Interviewer: A phenylalanine sits on a target loop, ringed by nanobody side chains. What are the two proteins?

Designer: The target is a DUF3562 domain-containing protein from Rhodococcus, possibly just one domain of it. Every structure and outcome here is computed, with no experimental check.

Interviewer: Here is the target: MDSSTEDLAIAWAVHHLRGQFPGVSPDLVESLVAEVHARYDNCKIRDFVPLFVERRAREQLHKGLGGTVFQA

And the starting nanobody, our first working design: QVQLVESGGGSVQAGGSLRLSCAASGKTFSIYAMGWFRQAPGKEREGVAALIWSDGSTYYADSVKGRFTVSLDNAKNTVYLQMNSLKPEDTALYYCAAFTPSDSDDDGSGFTTYWGQGTQVTVSA

Backbone model:
């Protein structure tokens, strides 16, 4: 997967998660996705990284990482 | 500790269909995701489609979106790739892969990836 395709898919994941978690700051969602994404920097097989990133970020949002910060 | 066996490959005319199967055995409870890759001679291996084991979320490469469907039969621990409207450029060796969290790298930064032996798909003009 080329880097521009991966970047677009990550941007879509951020957009989707912001819609799913409207009570969480949009900047916090973006920062969380970036943090999760960085965990895959050494991954040699990157074709499905955006799928993995969105899933793991959603898990963390459900576990209440947003619940340890201000929620509306 | 996960073994994968692909089947269903073969030769077909352009516009035809094939269904690939990938049966997983061993410690299948450890699988996070499964996916299909393909490699044509002289080309880099490319990811085609994948799904998350626990919730069935899917991903497709743009080149196959709308033509290929990945699915899971949990009872049989088998992932399928339904390939419709096949084109000569789909000709490749197709591999199944299973992504399992690494015991030595369980901080989420990597996977142990298990591969099948591959099944050939040939699409004639």
């Amino acid at each position: 997967m080329d880097s521009s395709t991966e970047d677009l898919a990550i941007a879509w994941a951020v957009h989707h998660l912001r819609g799913q978690f409207p009570g969480v700051s949009p900047d916090l969602v973006e920062s969380l996705v970036a943090e999760v994404h960085a965990r895959y920097d050494n991954c040699k097989i990157r074709d499905f990284v955006p799928l993995f990133v969105e899933r793991r970020a959603r898990e963390q949002l459900h576990k209440g990482l947003g619940g340890t910060v201000f929620q509306a | 500790q996960v073994q994968l066996v692909e089947s269903g490959g073969g030769s077909v005319q352009a516009g035809g269909s094939l269904r690939l199967s990938c049966a997983a055995s061993g410690k299948t409870f450890s699988i996070y995701a499964m996916g299909w890759f393909r490699q044509a001679p002289g080309k880099e291996r490319e990811g085609v489609a994948a799904l998350i084991w626990s919730d069935g979320s899917t991903y497709y490469a743009d080149s196959v979106k709308g033509r290929f469907t990945v699915s899971l039969d949990n009872a049989k621990n088998t992932v399928y790739l339904q390939m419709n409207s096949l084109k000569p450029e789909d000709t490749a060796l197709y591999y199944c892969a299973a992504f399992t969290p690494s015991d030595s790298d369980d901080d989420g930064s990597g996977f142990t990836t298990y591969w099948g032996q591959g099944t050939q798909v040939t699409v004639s003009a």

Numbering is sequential along each chain, with no antibody scheme. What do the binder changes S54G and F99M do together?

Designer: Ser54 in CDR2 hydrogen-bonds to target Arg55, and Phe99 in CDR3 rests against target Ile45, Phe52 and that loop phenylalanine, Phe48. Predicted binding is far weaker, with no reliable pose. A hydroxyl and a ring go together, so neither loss can be singled out.

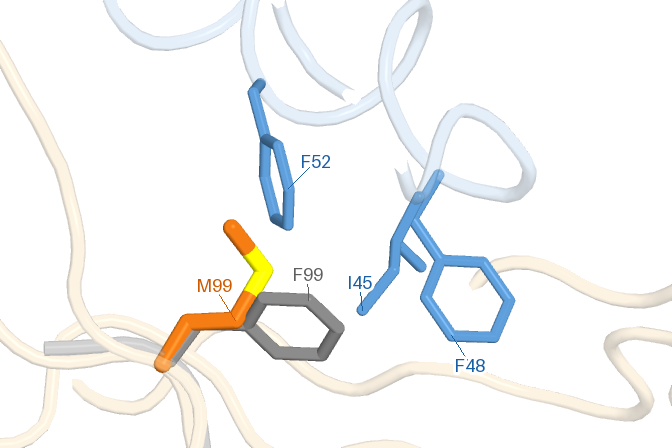
F99M laid onto the earlier pose by target Ile45, Phe48 and Phe52, with old side chains gray, new ones orange and target residues blue. In every panel, a dashed line is a polar contact in that particular model; the text counts only contacts that most of the models share.

Interviewer: What about F99W?

Designer: It enlarges that same ring, and predicted affinity hardly moves. Tryptophan keeps target Phe48 and Phe52 but loses Ile45, so either aromatic seems acceptable. Phe99 stays.

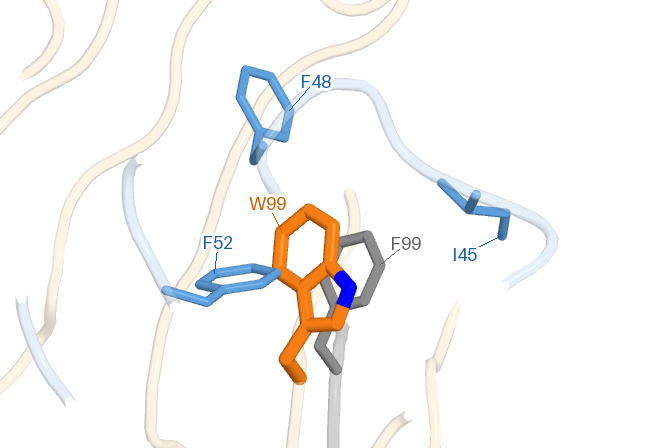
F99W with target Ile45, Phe48 and Phe52.

Interviewer: And I52D?

Designer: Binder Ile52 in CDR2 lies against target Leu51, Phe52 and Arg55. Predicted affinity falls sharply, and the placement becomes uncertain. Despite the nearby arginine, burying a carboxylate against hydrophobic residues is probably too costly.

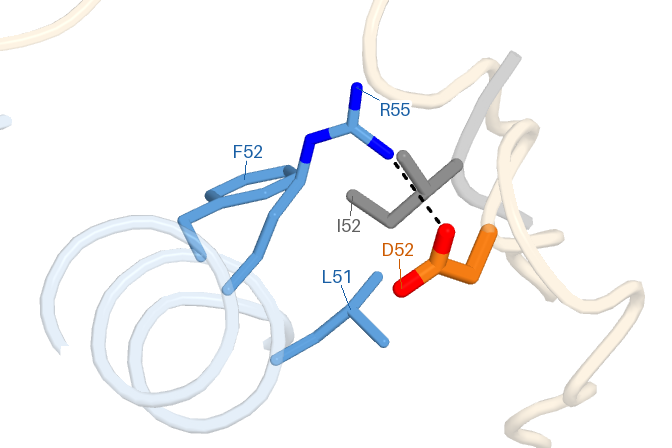
I52D with target Leu51, Phe52 and Arg55.

Interviewer: How does A50L with Y59F fare?

Designer: Both are in CDR2: Ala50 touches target Phe48, and Tyr59 touches target Met1, Phe48 and Leu51. The modelled interaction gets much weaker, without a dependable pose. Leucine may crowd Phe48, though the pair doesn't isolate that.

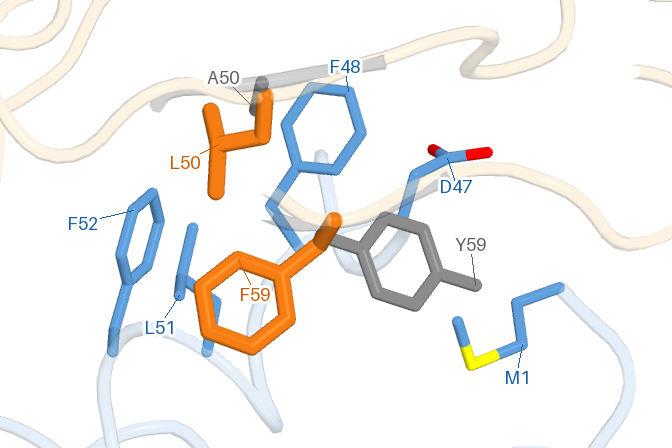
A50L and Y59F laid onto the earlier pose near target Met1, Phe48 and Leu51.

Interviewer: What does F111Y do?

Designer: Phe111 in CDR3 meets target Tyr40 and Phe52. Adding the hydroxyl is predicted to impair binding. Both contacts persist, so they don't explain it; perhaps the hydroxyl sheds water without finding a partner.

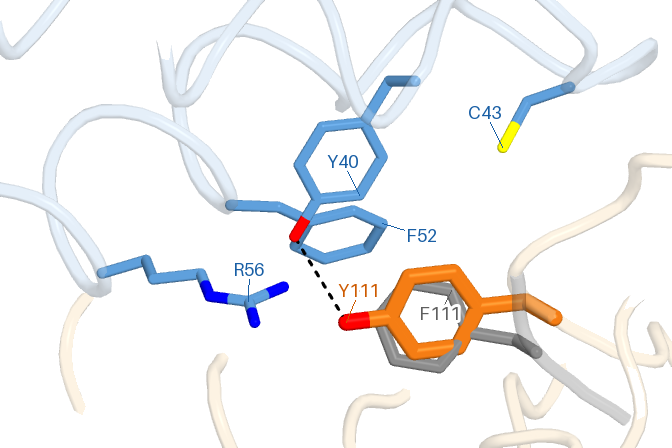
F111Y with target Tyr40, Cys43, Phe52 and Arg56.

Interviewer: And G35R with F111L?

Designer: Gly35 in CDR1 grazes target Phe48, while Phe111 has those two aromatic neighbours. Predicted affinity is far lower, and no convincing pose emerges. Arginine may not fit, leucine may cover too little, or both.

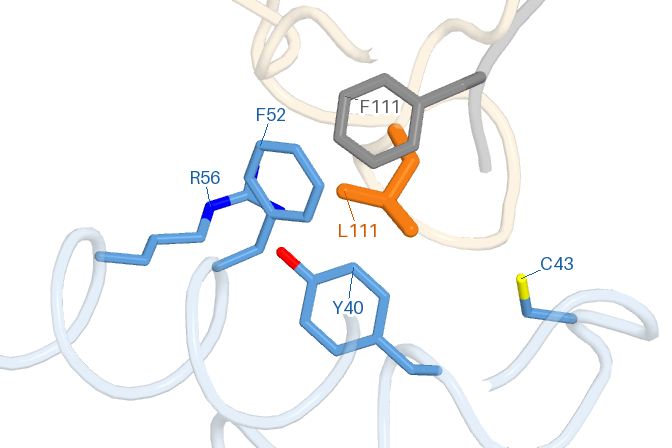
F111L with target Tyr40, Phe52 and Arg56.

Interviewer: What happens with S57K and Y59R?

Designer: Ser57 in CDR2 just brushes target Leu51, which Tyr59 covers along with Met1 and Phe48. Predicted binding is weaker. Lys57 stays peripheral, Arg59 trades target Met1 for Pro50, and binder Phe99 loses Phe48. That loss or the added charges could be responsible.

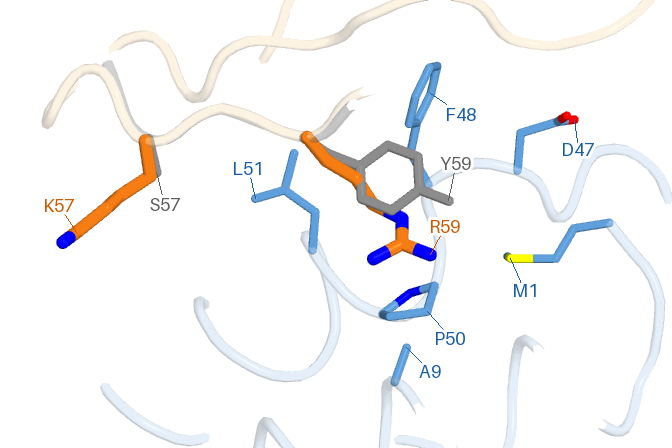
S57K and Y59R near target Phe48, Pro50 and Leu51.

Interviewer: How about F99P?

Designer: It removes the ring that touches target Ile45, Phe48 and Phe52. The modelled interaction gets drastically weaker and has no trustworthy pose. Proline probably leaves a gap and may distort the base of CDR3.

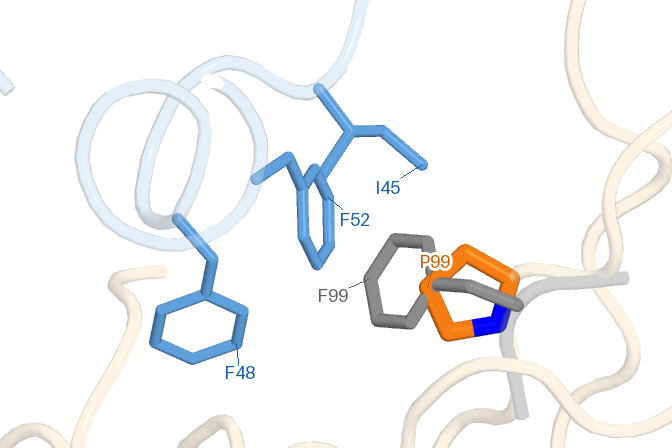
F99P laid onto the earlier pose by target Ile45, Phe48 and Phe52.

Interviewer: And A50M by itself?

Designer: Ala50 offers target Phe48 only a methyl group. With methionine, predicted affinity falls steeply and the pose is unreliable. This suggests little spare room, which also fits the candidate carrying leucine there.

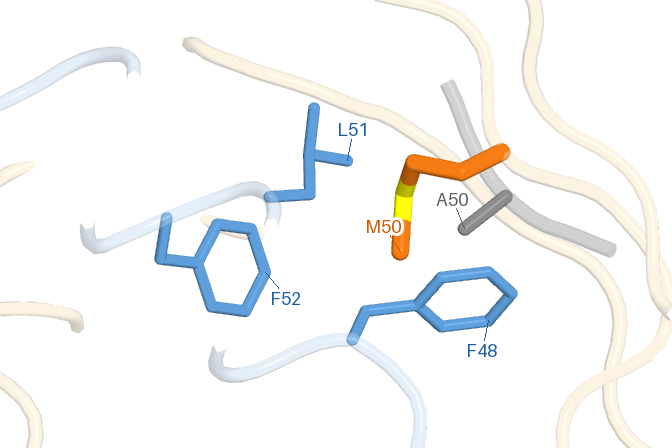
A50M with target Phe48, Leu51 and Phe52.

Interviewer: What does Y59T give?

Designer: Tyr59 spans target Met1, Phe48 and Leu51. Predicted binding is about the same with threonine, which keeps the last two. The ring appears dispensable, but the working design stays as it is.

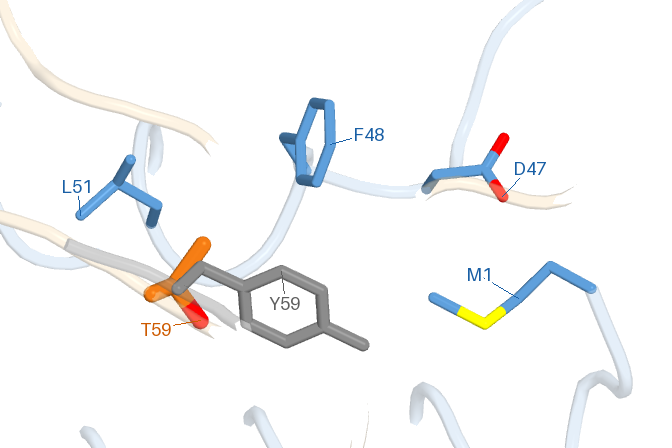
Y59T with target Met1, Phe48 and Leu51.

Interviewer: And I52K?

Designer: This replaces the isoleucine facing target Leu51, Phe52 and Arg55, and is predicted to impair binding severely. No clear pose results. Since aspartate fares similarly, burial of either charge looks unfavorable, and Arg55 may also repel lysine.

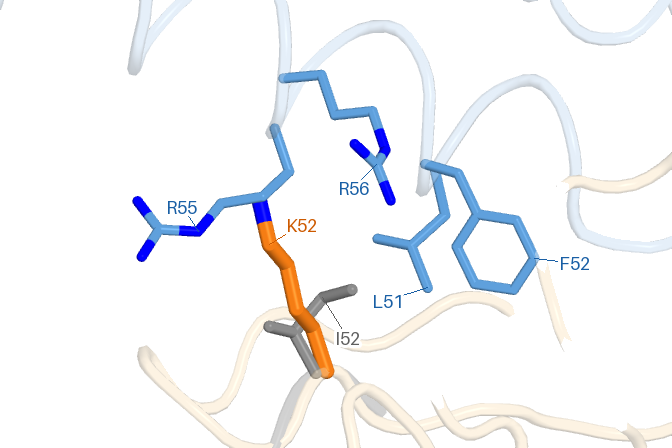
I52K laid onto the earlier pose by target Leu51, Phe52 and Arg55.

Interviewer: What about L51M with S54T?

Designer: The binder's Leu51 in CDR2 scarcely reaches the target's Leu51, and Ser54 hydrogen-bonds to target Arg55. Predicted affinity is essentially level, and neither change is kept. Met51 has no lasting contact and Thr54 only skims Arg55, so that hydrogen bond seems optional.

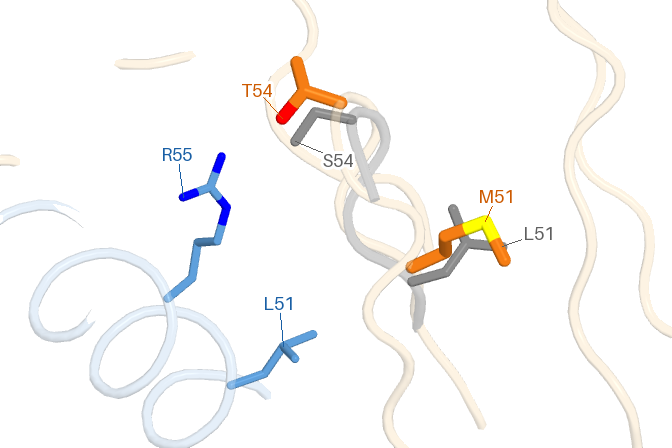
L51M and S54T with target Leu51 and Arg55.

Interviewer: How do G35M and D55E fare?

Designer: Gly35 lies at the edge of target Phe48, and binder Asp55 in CDR2 forms a salt bridge with target Arg55. Predicted binding is much weaker, leaving the pose in doubt. Glutamate keeps the charge, so I suspect bulk at 35, but that position is never changed alone.

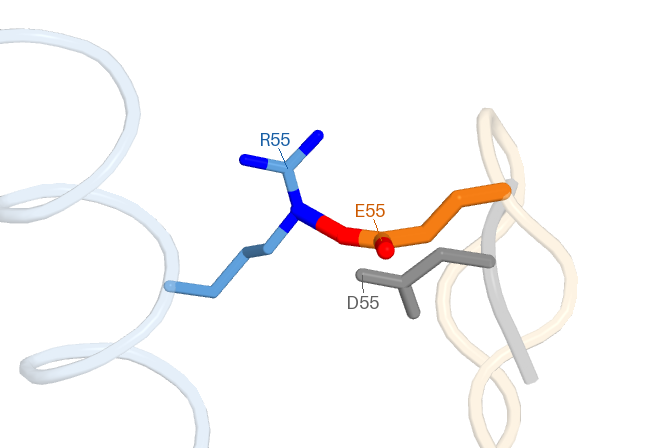
D55E with target Arg55.

Interviewer: And S109R with F111N?

Designer: Ser109 in CDR3 lightly touches target Arg39 and Tyr40, and Phe111 contacts Tyr40 and Phe52. Predicted affinity is much lower, with no credible pose. Repulsion from Arg39 and loss of the ring are both plausible causes.

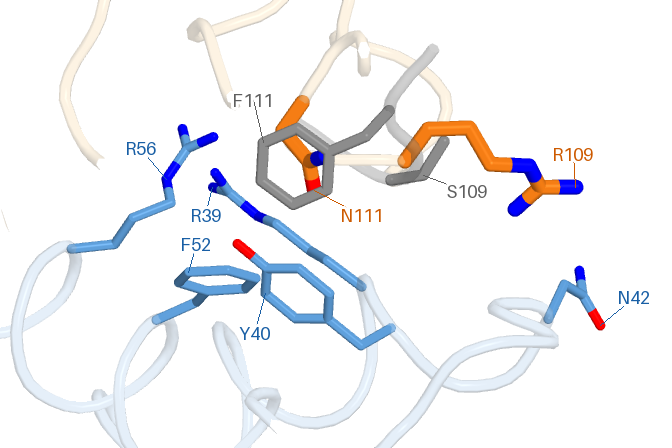
S109R and F111N near target Arg39, Tyr40 and Phe52.

Interviewer: What does T113V do?

Designer: Thr113 in CDR3 sits against target Ile45. Predicted affinity rises, and this candidate becomes the working design. Valine keeps the contact and the branched shape, with a methyl in place of the hydroxyl, which probably suits isoleucine better.

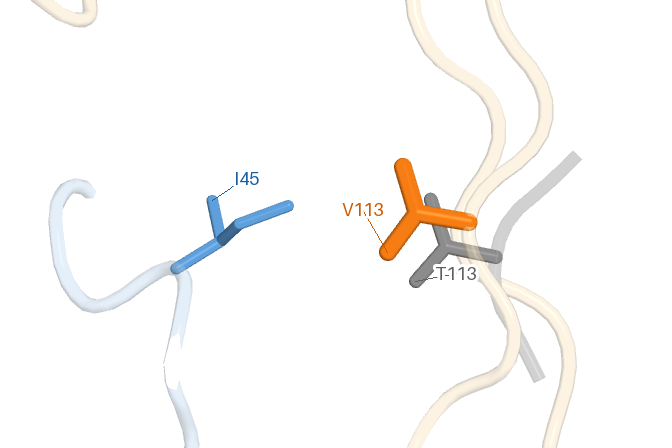
T113V with target Ile45.

Interviewer: On that background, what about Y59L with F99W?

Designer: Here Tyr59 touches target Phe48 and Leu51, and Phe99 touches Ile45, Phe48 and Phe52. The modelled interaction gets stronger, and both changes join the working design. Leu59 adds target Pro50, Trp99 gives up Ile45, and binder Tyr32 in CDR1 gains target Arg56. Leucine may fit the hydrophobic start of the helix well. F99W alone was neutral earlier, but without Val113, so the credit stays with the pair.

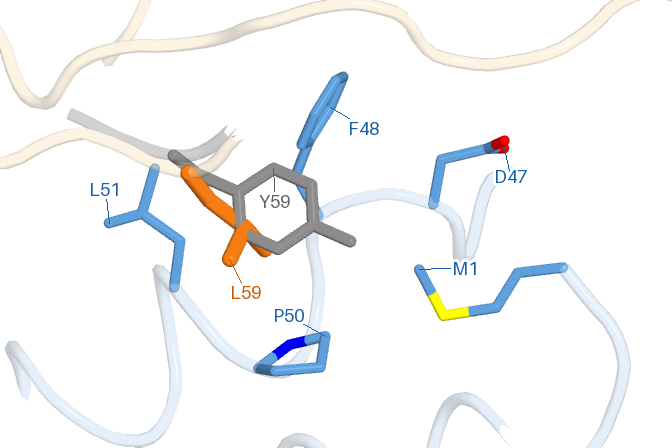
Y59L with target Phe48, Pro50 and Leu51.

Interviewer: And S109G?

Designer: Ser109 now lies against target Arg39 and Tyr40, hydrogen-bonding to the Arg39 backbone. Predicted binding is little changed, so serine stays. Glycine only brushes target Tyr40 and Cys43, and binder Tyr32 loses Arg56. Binder Asp107 leaves target Arg39, touches Ile45 and hydrogen-bonds to the backbones of Lys44 and Ile45, which may compensate.

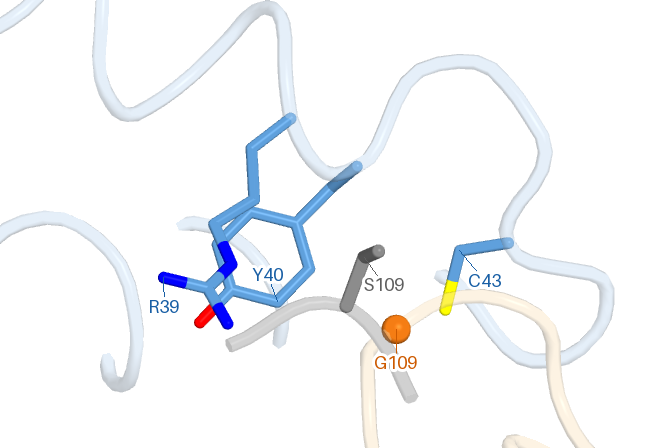
S109G with target Arg39, Tyr40 and Cys43.

Interviewer: What happens with S54A and L59D?

Designer: Ser54 hydrogen-bonds to target Arg55, and Leu59 covers target Phe48, Pro50 and Leu51. Predicted affinity is lower. Ala54 hardly meets Arg55, and Asp59 loses Pro50. Binder Tyr32, Asp107 and Ser109 lose their packing against target Arg56, Arg39 and Tyr40, respectively. Since the hydrogen bond looked optional earlier, I lean toward the charge at 59 as the cause, without proof.

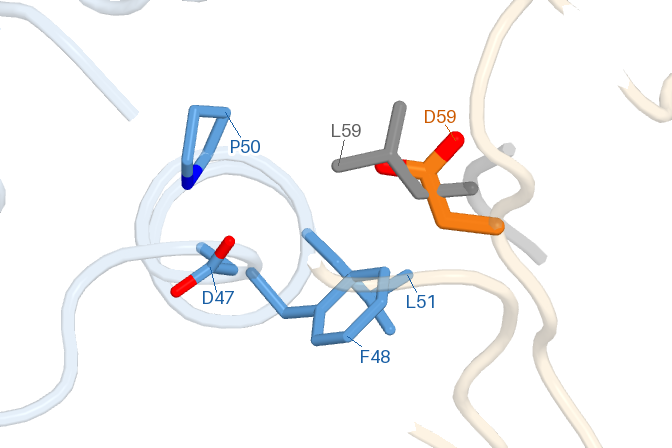
L59D with target Asp47, Phe48, Pro50 and Leu51.

Interviewer: And I52W with S57M?

Designer: Ile52 nestles against target Leu51, Phe52 and Arg55, with Ser57 at the fringe of Leu51. Predicted binding is far weaker, and the pose is unresolved. Tryptophan may be too large, although methionine could contribute.

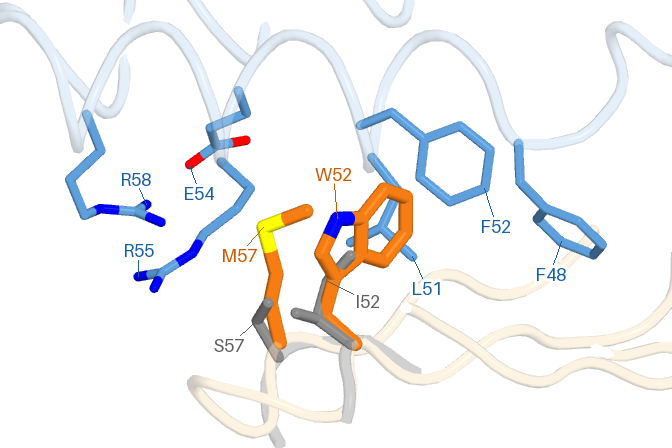
I52W and S57M laid onto the earlier pose near target Leu51, Phe52 and Arg55.

Interviewer: Which design comes out best overall?

Designer: The one carrying Y59L, F99W and T113V. Its predicted affinity is far higher than the starting design's, and its modelled interface is moderately confident.

Its sequence is: QVQLVESGGGSVQAGGSLRLSCAASGKTFSIYAMGWFRQAPGKEREGVAALIWSDGSTLYADSVKGRFTVSLDNAKNTVYLQMNSLKPEDTALYYCAAWTPSDSDDDGSGFTVYWGQGTQVTVSA

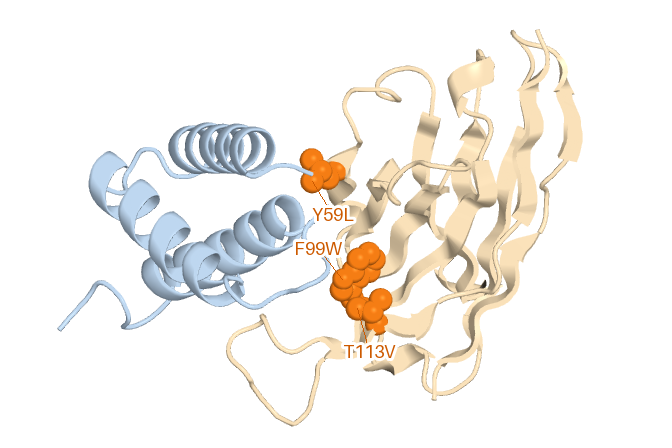
The final complex, with the target pale blue, the binder pale orange and side chains that differ from the start as orange spheres.

Interviewer: So what does this target want from a binder?

Designer: The predictions favor close hydrophobic cover over target Ile45, Phe48, Leu51 and Phe52. On the binder, that means an aromatic at 99, phenylalanine at 111, isoleucine at 52, valine at 113, and leucine at 59 when paired with Trp99. Ala50, and probably Gly35, should stay small beside target Phe48.

Binder Tyr32, Ala33, Phe37, Gly47 and Trp115 also contact the target but are never varied. Asp55 keeps its salt bridge with target Arg55, while positions 54 and 109 tolerate some substitution. The predictions disfavor charge at 52 and probably 59, bulk at 50, proline at 99 and a hydroxyl on the ring at 111.